User: The target is a sigma-70 family RNA polymerase sigma factor from Eubacteriales.

Target sequence: MDENELIRRSKEGDTESFSQLVLIYERRIINYAFRMLRDQNDAEDAAQEAFLRAYRKLDSFNGDAAFSTWLYTILNNICLDILRKRKRSGEHAQVSINQSSADDDEYEIQIEDSSPGPYDSYRKKAAMKALEAAIEKLSDEHKAVIVMRDIHGLEYDEIAKVTGTSLGTVKSRISRARIALRKILEEDRELFT

Starting nanobody sequence: QVQLQESGGGLVQAGGSLRLSCAASGTIVSEALNGWYRQAPGKEREFVAAINSSRRTLYADSVKGRFTISRDNAKNTVYLQMNSLKPEDTAVYYCAVFEELEGSNSIQNYWGQGTQVTVSS

Predicted structure:
Amino acid sequence: MDENELIRRSKEGDTESFSQLVLIYERRIINYAFRMLRDQNDAEDAAQEAFLRAYRKLDSFNGDAAFSTWLYTILNNICLDILRKRKRSGEHAQVSINQSSADDDEYEIQIEDSSPGPYDSYRKKAAMKALEAAIEKLSDEHKAVIVMRDIHGLEYDEIAKVTGTSLGTVKSRISRARIALRKILEEDRELFT
Amino acid sequence: QVQLQESGGGLVQAGGSLRLSCAASGTIVSEALNGWYRQAPGKEREFVAAINSSRRTLYADSVKGRFTISRDNAKNTVYLQMNSLKPEDTAVYYCAVFEELEGSNSIQNYWGQGTQVTVSS
């Protein structure tokens, strides 16, 4: 089934066609929400709210952007509102976005001294865990553009539409976000060595 | 080189049952959206059933309560159990896999060759 045909039928009130769109995008939408919110229940709730809003506003979708980009716009606004609410409430026991993991002992491979194991496999897992932890240390705005660009593959102009900012702002924010990410990764490596 | 191999089609009397299988290679069905579609002669291809990576299911109204989609992750195979078959279920049934490309905003669609189901009255 062509995505454009699903959208057209959904605008005509065909709920089966919209449910197929939900099944297509559900995993990606929940993944983005989880990376932003770091709480599975909140991520699932945000994703569900995003699809409900998309359904209610589907008549306003005119195809100027890809449907996925429009859906990301709705979802991103929901996620940022949740994050702003968390900051205003003074929640000191944060969702584990800023948990220290930079110099964890579980990255030391002391058990393998007695055996020639696949050290490359362990190093790849440790590097990926360190990367994910570093992304979580980014500001909300930097995290959003890194996840959209480098994880989910949105182009710069799509990110500009999602964030409601200029292309120039997106380019500079991504550049600064990548610099911040590299700095966090370098600091973790220095503490580890 | 995703390959989808359907099996289990054939001729059956009304009220009978068939189980269709879709064996996949080159993709992991537990990480994709898997679907069954059908096309009767002279008609457009229509949705039958789908199951996603979270095992959520969706059925066309015409098959609800009669058909069940399922997945065996160990065999990398998707099934369609068709019960209480009717002559109007006569069609070519296609397996589909909709796979997300990692690091991309793209979904790839893969289709099987189709298997004929014929329900005699």
């Amino acid at each position: 089934m062509d995505e454009n045909e699903l959208i057209r039928r959904s605008k005509e009130g065909d709920t089966e066609s919209f449910s197929q769109l939900v099944l297509i995008y559900e995993r990606r939408i929940i993944n983005y929400a989880f990376r932003m919110l770091r709480d599975q229940n909140d991520a699932e709730d945000a994703a569900q709210e995003a699809f409900l809003r998309a359904y209610r506003k589907l008549d306003s979708f005119n195809g100027d952007a890809a449907f996925s980009t429009w859906l990301y716009t709705i979802l991103n606004n929901i996620c940022l509102d949740i994050l702003r609410k968390r900051k205003r409430s003074g929640e000191h026991a944060q969702v584990s976005i800023n948990q220290s993991s930079a110099d964890d002992d579980e990255y030391e491979i002391q058990i393998e001294d007695s055996s020639p194991g696949p050290y490359d496999s362990y190093r790849k897992k440790a590097a990926m865990k360190a990367l994910e932890a570093a992304i979580e240390k980014l500001s909300d705005e930097h995290k959003a553009v890194i996840v959209m660009r480098d994880i989910h593959g949105l182009e710069y102009d799509e990110i500009a539409k999602v964030t409601g900012t200029s292309l120039g702002t997106v380019k500079s924010r991504i550049s600064r976000a990548r610099i911040a990410l590299r700095k966090i990764l370098e600091e973790d490596r220095e503490l580890f060595t | 080189q995703v390959q989808l191999q359907e099996s289990g089609g054939g001729l059956v009397q009304a009220g009978g049952s068939l189980r269709l299988s879709c064996a996949a290679s080159g993709t992991i069905v537990s990480e994709a959206l898997n679907g069954w579609y059908r096309q009767a002669p002279g008609k457009e291809r229509e949705f039958v059933a789908a199951i996603n990576s979270s095992r959520r299911t969706l059925y066309a109204d015409s098959v609800k309560g009669r058909f069940t989609i399922s997945r065996d992750n160990a065999k990398n195979t998707v099934y369609l159990q068709m019960n209480s078959l009717k002559p109007e279920d006569t069609a070519v049934y296609y397996c589909a896999v909709f796979e997300e490309l990692e690091g991309s905003n793209s979904i790839q669609n893969y289709w099987g060759q189709g298997t004929q189901v014929t329900v005699s009255s």

Model: Every structure and binding effect discussed here is a computational prediction, not a measurement.

User: Numbering sequentially along each chain, would R56L likely compromise the binder's hold on the target?

Model: Yes, it is predicted to compromise it severely. In CDR2, R56 lies against target E26 and forms a salt bridge with it. Leucine cannot pair with that charge, which may explain why the variant has no reliable bound arrangement. The starting design remains the baseline.

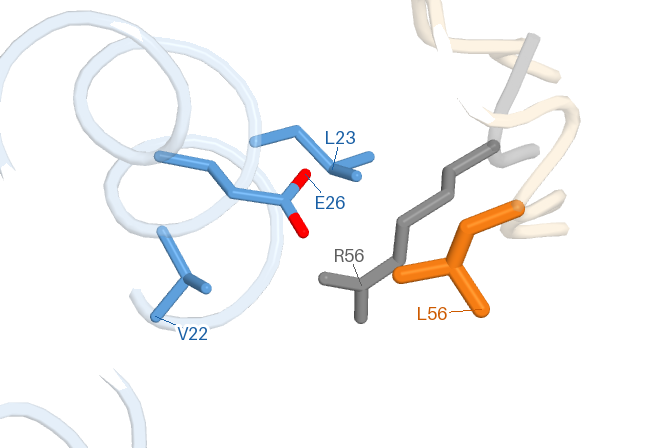
R56L beside target V22, L23 and E26, with the old side chain gray, the new one orange and target residues blue. Each close-up shows one of several predicted models, with close polar atoms joined by dashes; a bond that most other predictions lack is treated as absent in the text.

User: Would you expect L58S to help this binder engage the target?

Model: No, it is expected to hinder engagement greatly. L58, also in CDR2, rests on target S19, Q20 and L23. Small, polar serine probably leaves that stretch of helix uncovered, and no convincing complex emerges. L58 stays.

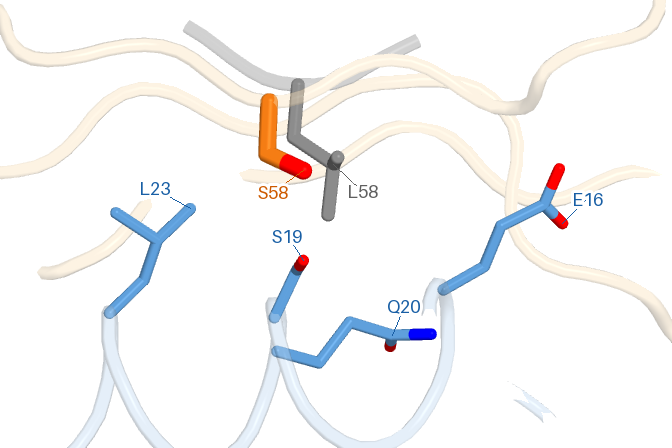
L58S beside target E16, S19, Q20 and L23.

User: Would ordering L58H give me a better binder than I have now?

Model: No, the prediction is a far worse binder, so the baseline stands. Histidine offers more bulk than serine, but its flat, polar ring may fit the helix poorly. The binder's placement is too uncertain to assign new contacts.

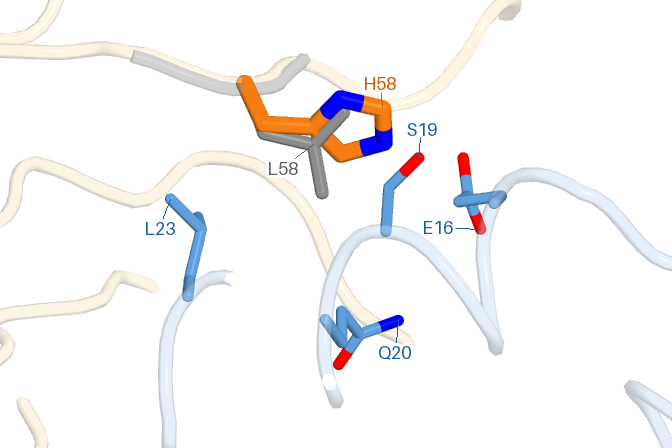
L58H overlaid on the baseline pose, near target E16, S19, Q20 and L23.

User: Tell me plainly whether R56T+L58Y helps or harms binding.

Model: It harms predicted binding badly and is dropped. Threonine removes the charge facing target E26, while tyrosine puts a large ring where leucine meets target S19, Q20 and L23. Either could explain the lack of a dependable bound structure.

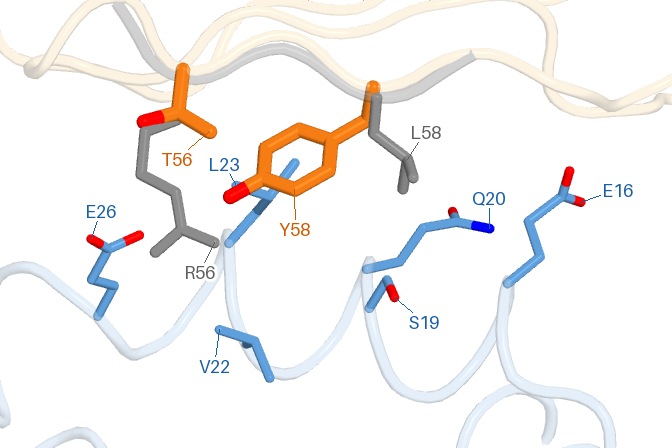
R56T+L58Y overlaid on the baseline pose, near target S19, Q20, L23 and E26.

User: Gain, loss or no change from F98Y?

Model: A predicted gain. In CDR3, F98 has no lasting contact with the target. Tyrosine lies against target M1 and I24 and hydrogen-bonds to the M1 backbone, while binder I107 gains contact with target Y25. The added hydroxyl plausibly anchors the ring. F98Y enters the baseline.

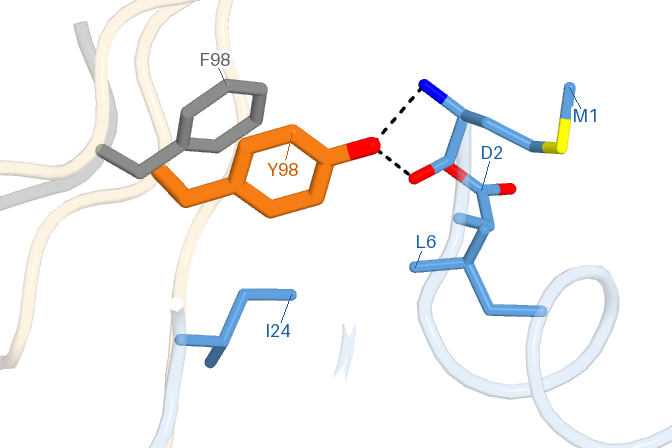
F98Y beside target M1, D2, L6 and I24.

User: Would Y98L likely compromise the binder's hold?

Model: Yes, the modelled hold weakens. Leucine still reaches target I24 but loses the packing and hydrogen bond with target M1, and binder I107 loses contact with I24. Hydrophobicity alone seems insufficient here, so Y98 stays.

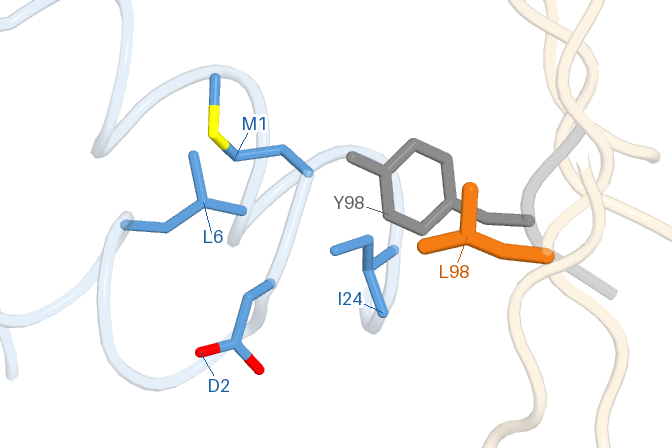
Y98L beside target M1, D2, L6 and I24.

User: Would you expect L58E to help engagement?

Model: No, predicted engagement is far worse, with no trustworthy placement of the binder. Glutamate brings a charge to where leucine covers target S19, Q20 and L23. Together with serine and histidine, this suggests that the site prefers a nonpolar side chain. The baseline is unchanged.

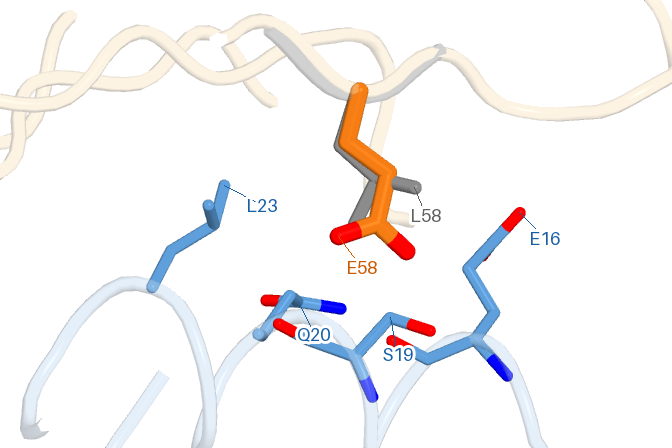
L58E overlaid on the baseline pose, near target E16, S19, Q20 and L23.

User: Would ordering L33A give me a better binder?

Model: Yes, a better one by prediction. In CDR1, L33 touches target L23 and I24, whereas alanine keeps only I24. The contacts do not explain the improvement, though a smaller side chain might relieve crowding. L33A is carried forward.

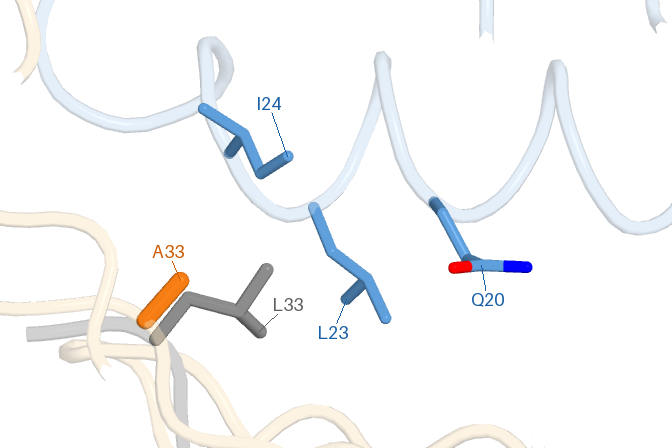
L33A beside target Q20, L23 and I24.

User: Tell me plainly whether S53Q+N105F helps or harms binding.

Model: It helps predicted binding. In CDR2, S53 only grazes target R27, while the longer glutamine settles against it. In CDR3, N105 hydrogen-bonds to target S68, E158 and the H152 backbone, and touches L154. Phenylalanine gives up those bonds, nestles among target Y32, Y72, H152 and L154, and bonds through its backbone to target R28.

Elsewhere, binder R56 gains contact with target L23, and binder S106 and N109 gain hydrogen bonds to target R28 and D2, respectively. A ring plausibly suits the aromatic patch, but neither replacement can take sole credit. Both join the baseline.

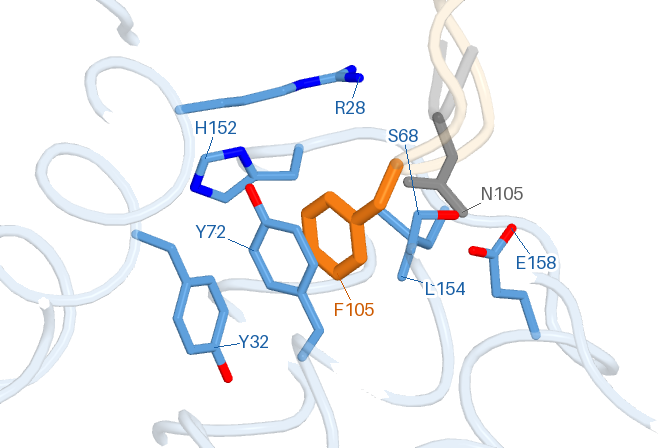
N105F among target R28, Y32, Y72, H152 and L154.

User: Gain, loss or no change from Q53S+L101K?

Model: Essentially no predicted change. Serine keeps contact with target R27 and adds a hydrogen bond to it. In CDR3, lysine loses the backbone bond that L101 makes to target R28. Binder S104 and S106 lose theirs too, though the S106 backbone gains one to target S68, and binder R56 leaves target L23. These shifts may offset each other, and neither replacement is kept.

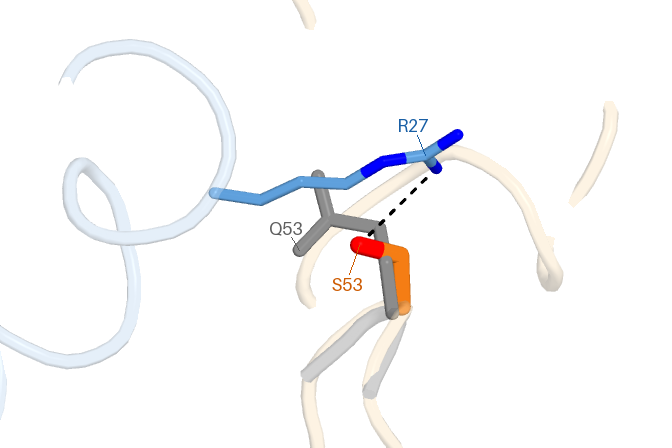
Q53S beside target R27.

User: Would L101K+S106G likely compromise the binder's hold?

Model: Unlikely; the hold is predicted to tighten. Here K101 preserves the backbone bond to target R28. Glycine gives up the bonds from S106 to target R28 and S68 and merely brushes them, while binder F105 gains packing against R28. Glycine's flexibility might help seat the neighboring ring, but its effect is not isolated from lysine's. This variant becomes the baseline.

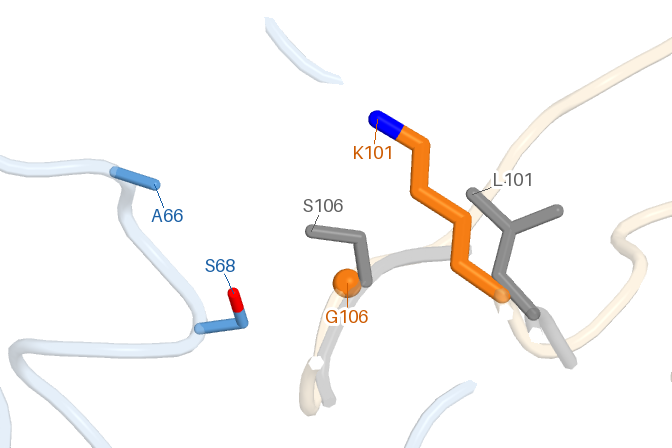
L101K+S106G with target A66 and S68.

User: Would you expect I107V+N109T to help engagement?

Model: No, computed engagement seems about the same. In CDR3, valine preserves isoleucine's contacts with target I24 and Y25. Threonine loses the hydrogen bond from N109 to target D2 and scarcely reaches it, while the binder's F105 backbone gains a bond to target R28. The D2 bond appears dispensable in this setting, and the baseline stands.

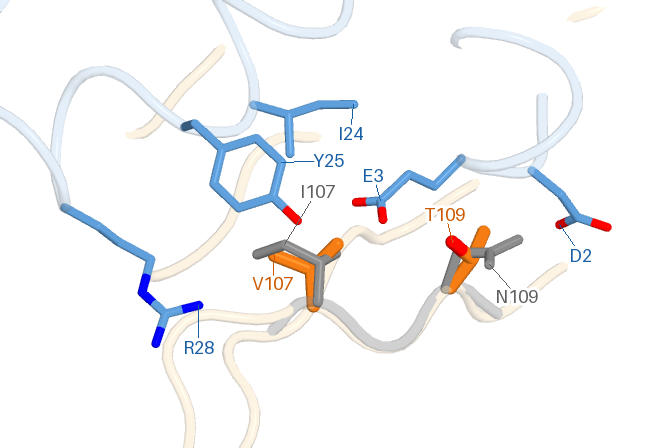
I107V+N109T near target D2, I24, Y25 and R28.

User: Would ordering K101R+F105I give me a better binder?

Model: No, it is predicted to be worse and is set aside. Arginine keeps lysine's backbone bond to target R28. Isoleucine retains target Y72 and L154 but exchanges the ring's contacts with R28, Y32 and V162 for S68 and T69. Binder S104 also loses contact with target E158. Losing the ring is the likelier cause, although arginine may contribute.

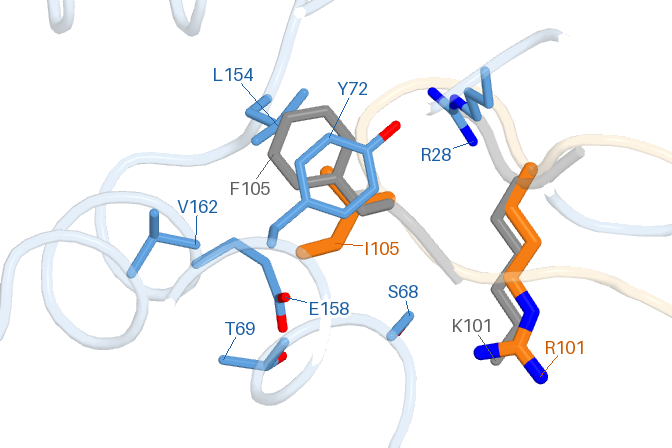
K101R+F105I near target R28, S68, T69, Y72, L154 and V162.

User: Tell me plainly whether S104G+G106A helps or harms binding.

Model: It harms modelled binding. G104 keeps the backbone bond to target R28 and adds others to the target's H152 and G153 backbone, but loses serine's contact with E158. A106 gains a backbone bond to R28. Meanwhile, binder G103 loses its backbone bond with target E155, and binder F105 no longer lies against target R28 and V162. The loop seems to rearrange at a cost that the new bonds do not repay. Neither replacement is kept.

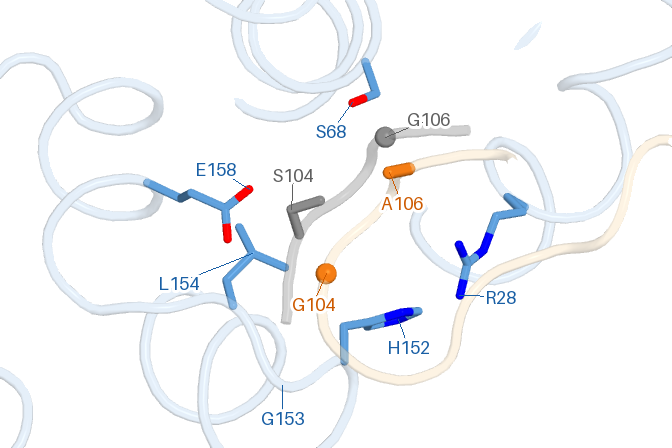
S104G+G106A near target R28, H152, G153 and E158.

User: Gain, loss or no change from I107V alone?

Model: No appreciable change is predicted. Valine still covers target I24 and Y25, so isoleucine's extra carbon seems unnecessary. Binder F105 and G106 gain backbone bonds to target R28, while F105 loses its packing there. The baseline keeps I107.

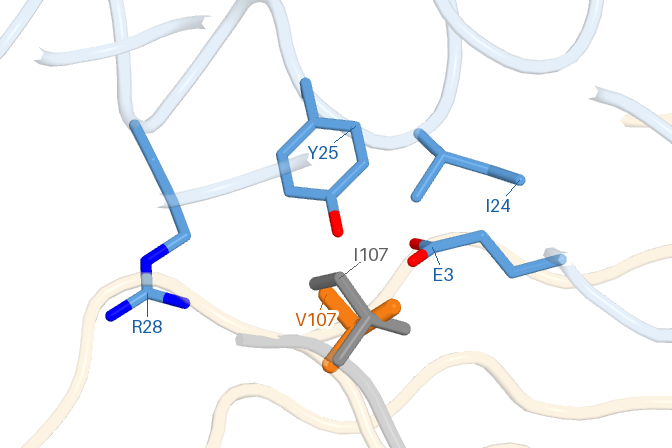
I107V beside target E3, I24, Y25 and R28.

User: Would Q108D likely compromise the binder's hold?

Model: Unlikely; the predicted hold stays about the same. Neither residue at this CDR3 position consistently meets the target, which probably explains why the charge is tolerated. Binder Y98 picks up packing with target M1, without evident benefit. Q108 stays.

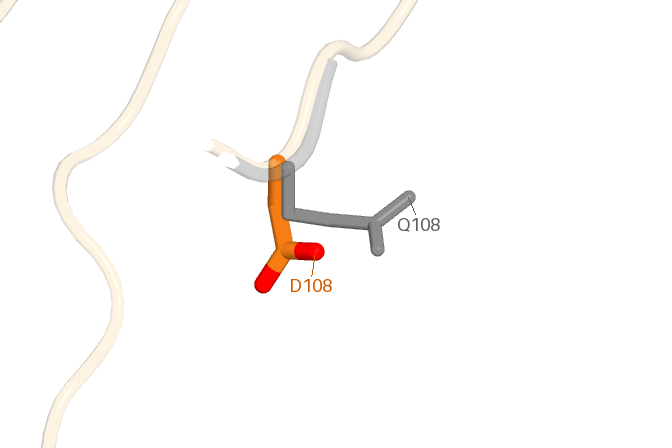
Q108D, with no target residue near enough to draw.

User: Would you expect Q53S+N109T to help engagement?

Model: No, predicted engagement seems unaffected. Serine only skims target R27, where glutamine rests against it, and threonine gives up the hydrogen bond and most contact with target D2. Binder F105 also loses packing with target R28. These contacts appear to matter little here, and the baseline is retained.

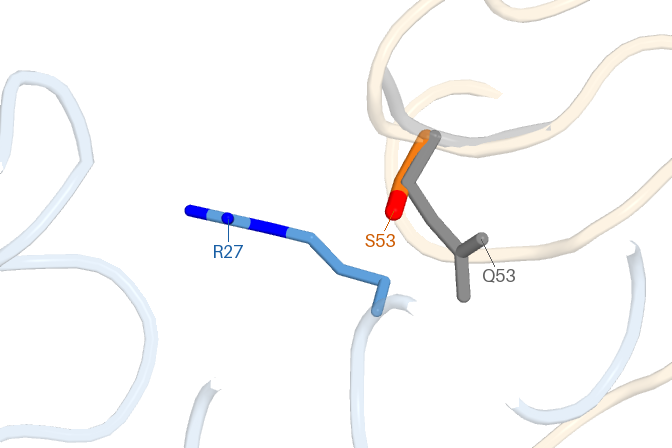
Q53S beside target R27.

User: Which design comes out best, and what does this target want from a binder?

Model: The best carries L33A+S53Q+F98Y+L101K+N105F+S106G. It is predicted to bind far better than the starting design, with a confidently modelled interface.

Final sequence: QVQLQESGGGLVQAGGSLRLSCAASGTIVSEAANGWYRQAPGKEREFVAAINQSRRTLYADSVKGRFTISRDNAKNTVYLQMNSLKPEDTAVYYCAVYEEKEGSFGIQNYWGQGTQVTVSS

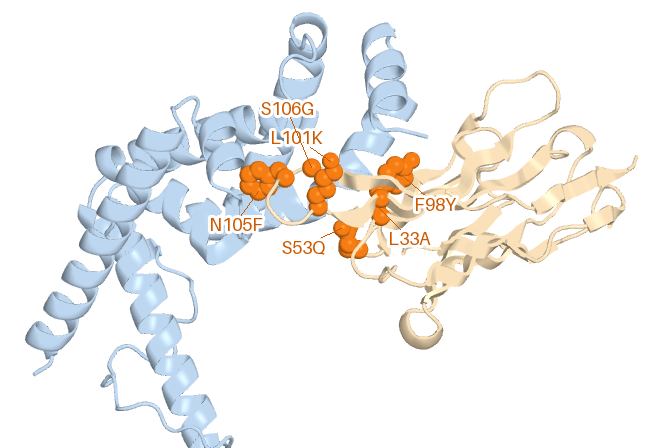
The final complex, with the target pale blue, the binder pale orange and side chains that differ from the start as orange spheres.

The predictions favor keeping positively charged R56 opposite target E26 and nonpolar L58 against the helix at target S19 and Q20. Every variant that alters either fares far worse. Around target I24, they favor a small alanine at binder position 33, isoleucine or valine at 107, and a tyrosine at 98 that can bond to the target's M1 backbone.

In CDR3, they favor aromatic F105 against target Y32, Y72, L154 and V162, flanked by S104 and G106 and accompanied by K101, though this evidence comes from paired replacements. Binder Y37 and F47 also meet target Q20, and binder E44 and E100 form salt bridges with target arginines, but no variant tests their importance.

Binder positions 53, 108 and 109 appear to tolerate the replacements tried. The predictions argue against removing the charge at 56, placing polar or charged residues at 58, or trading the ring at 98, and probably at 105, for an aliphatic side chain. They also caution against reshaping the loop around F105 in ways that cost it contacts, even when new hydrogen bonds appear.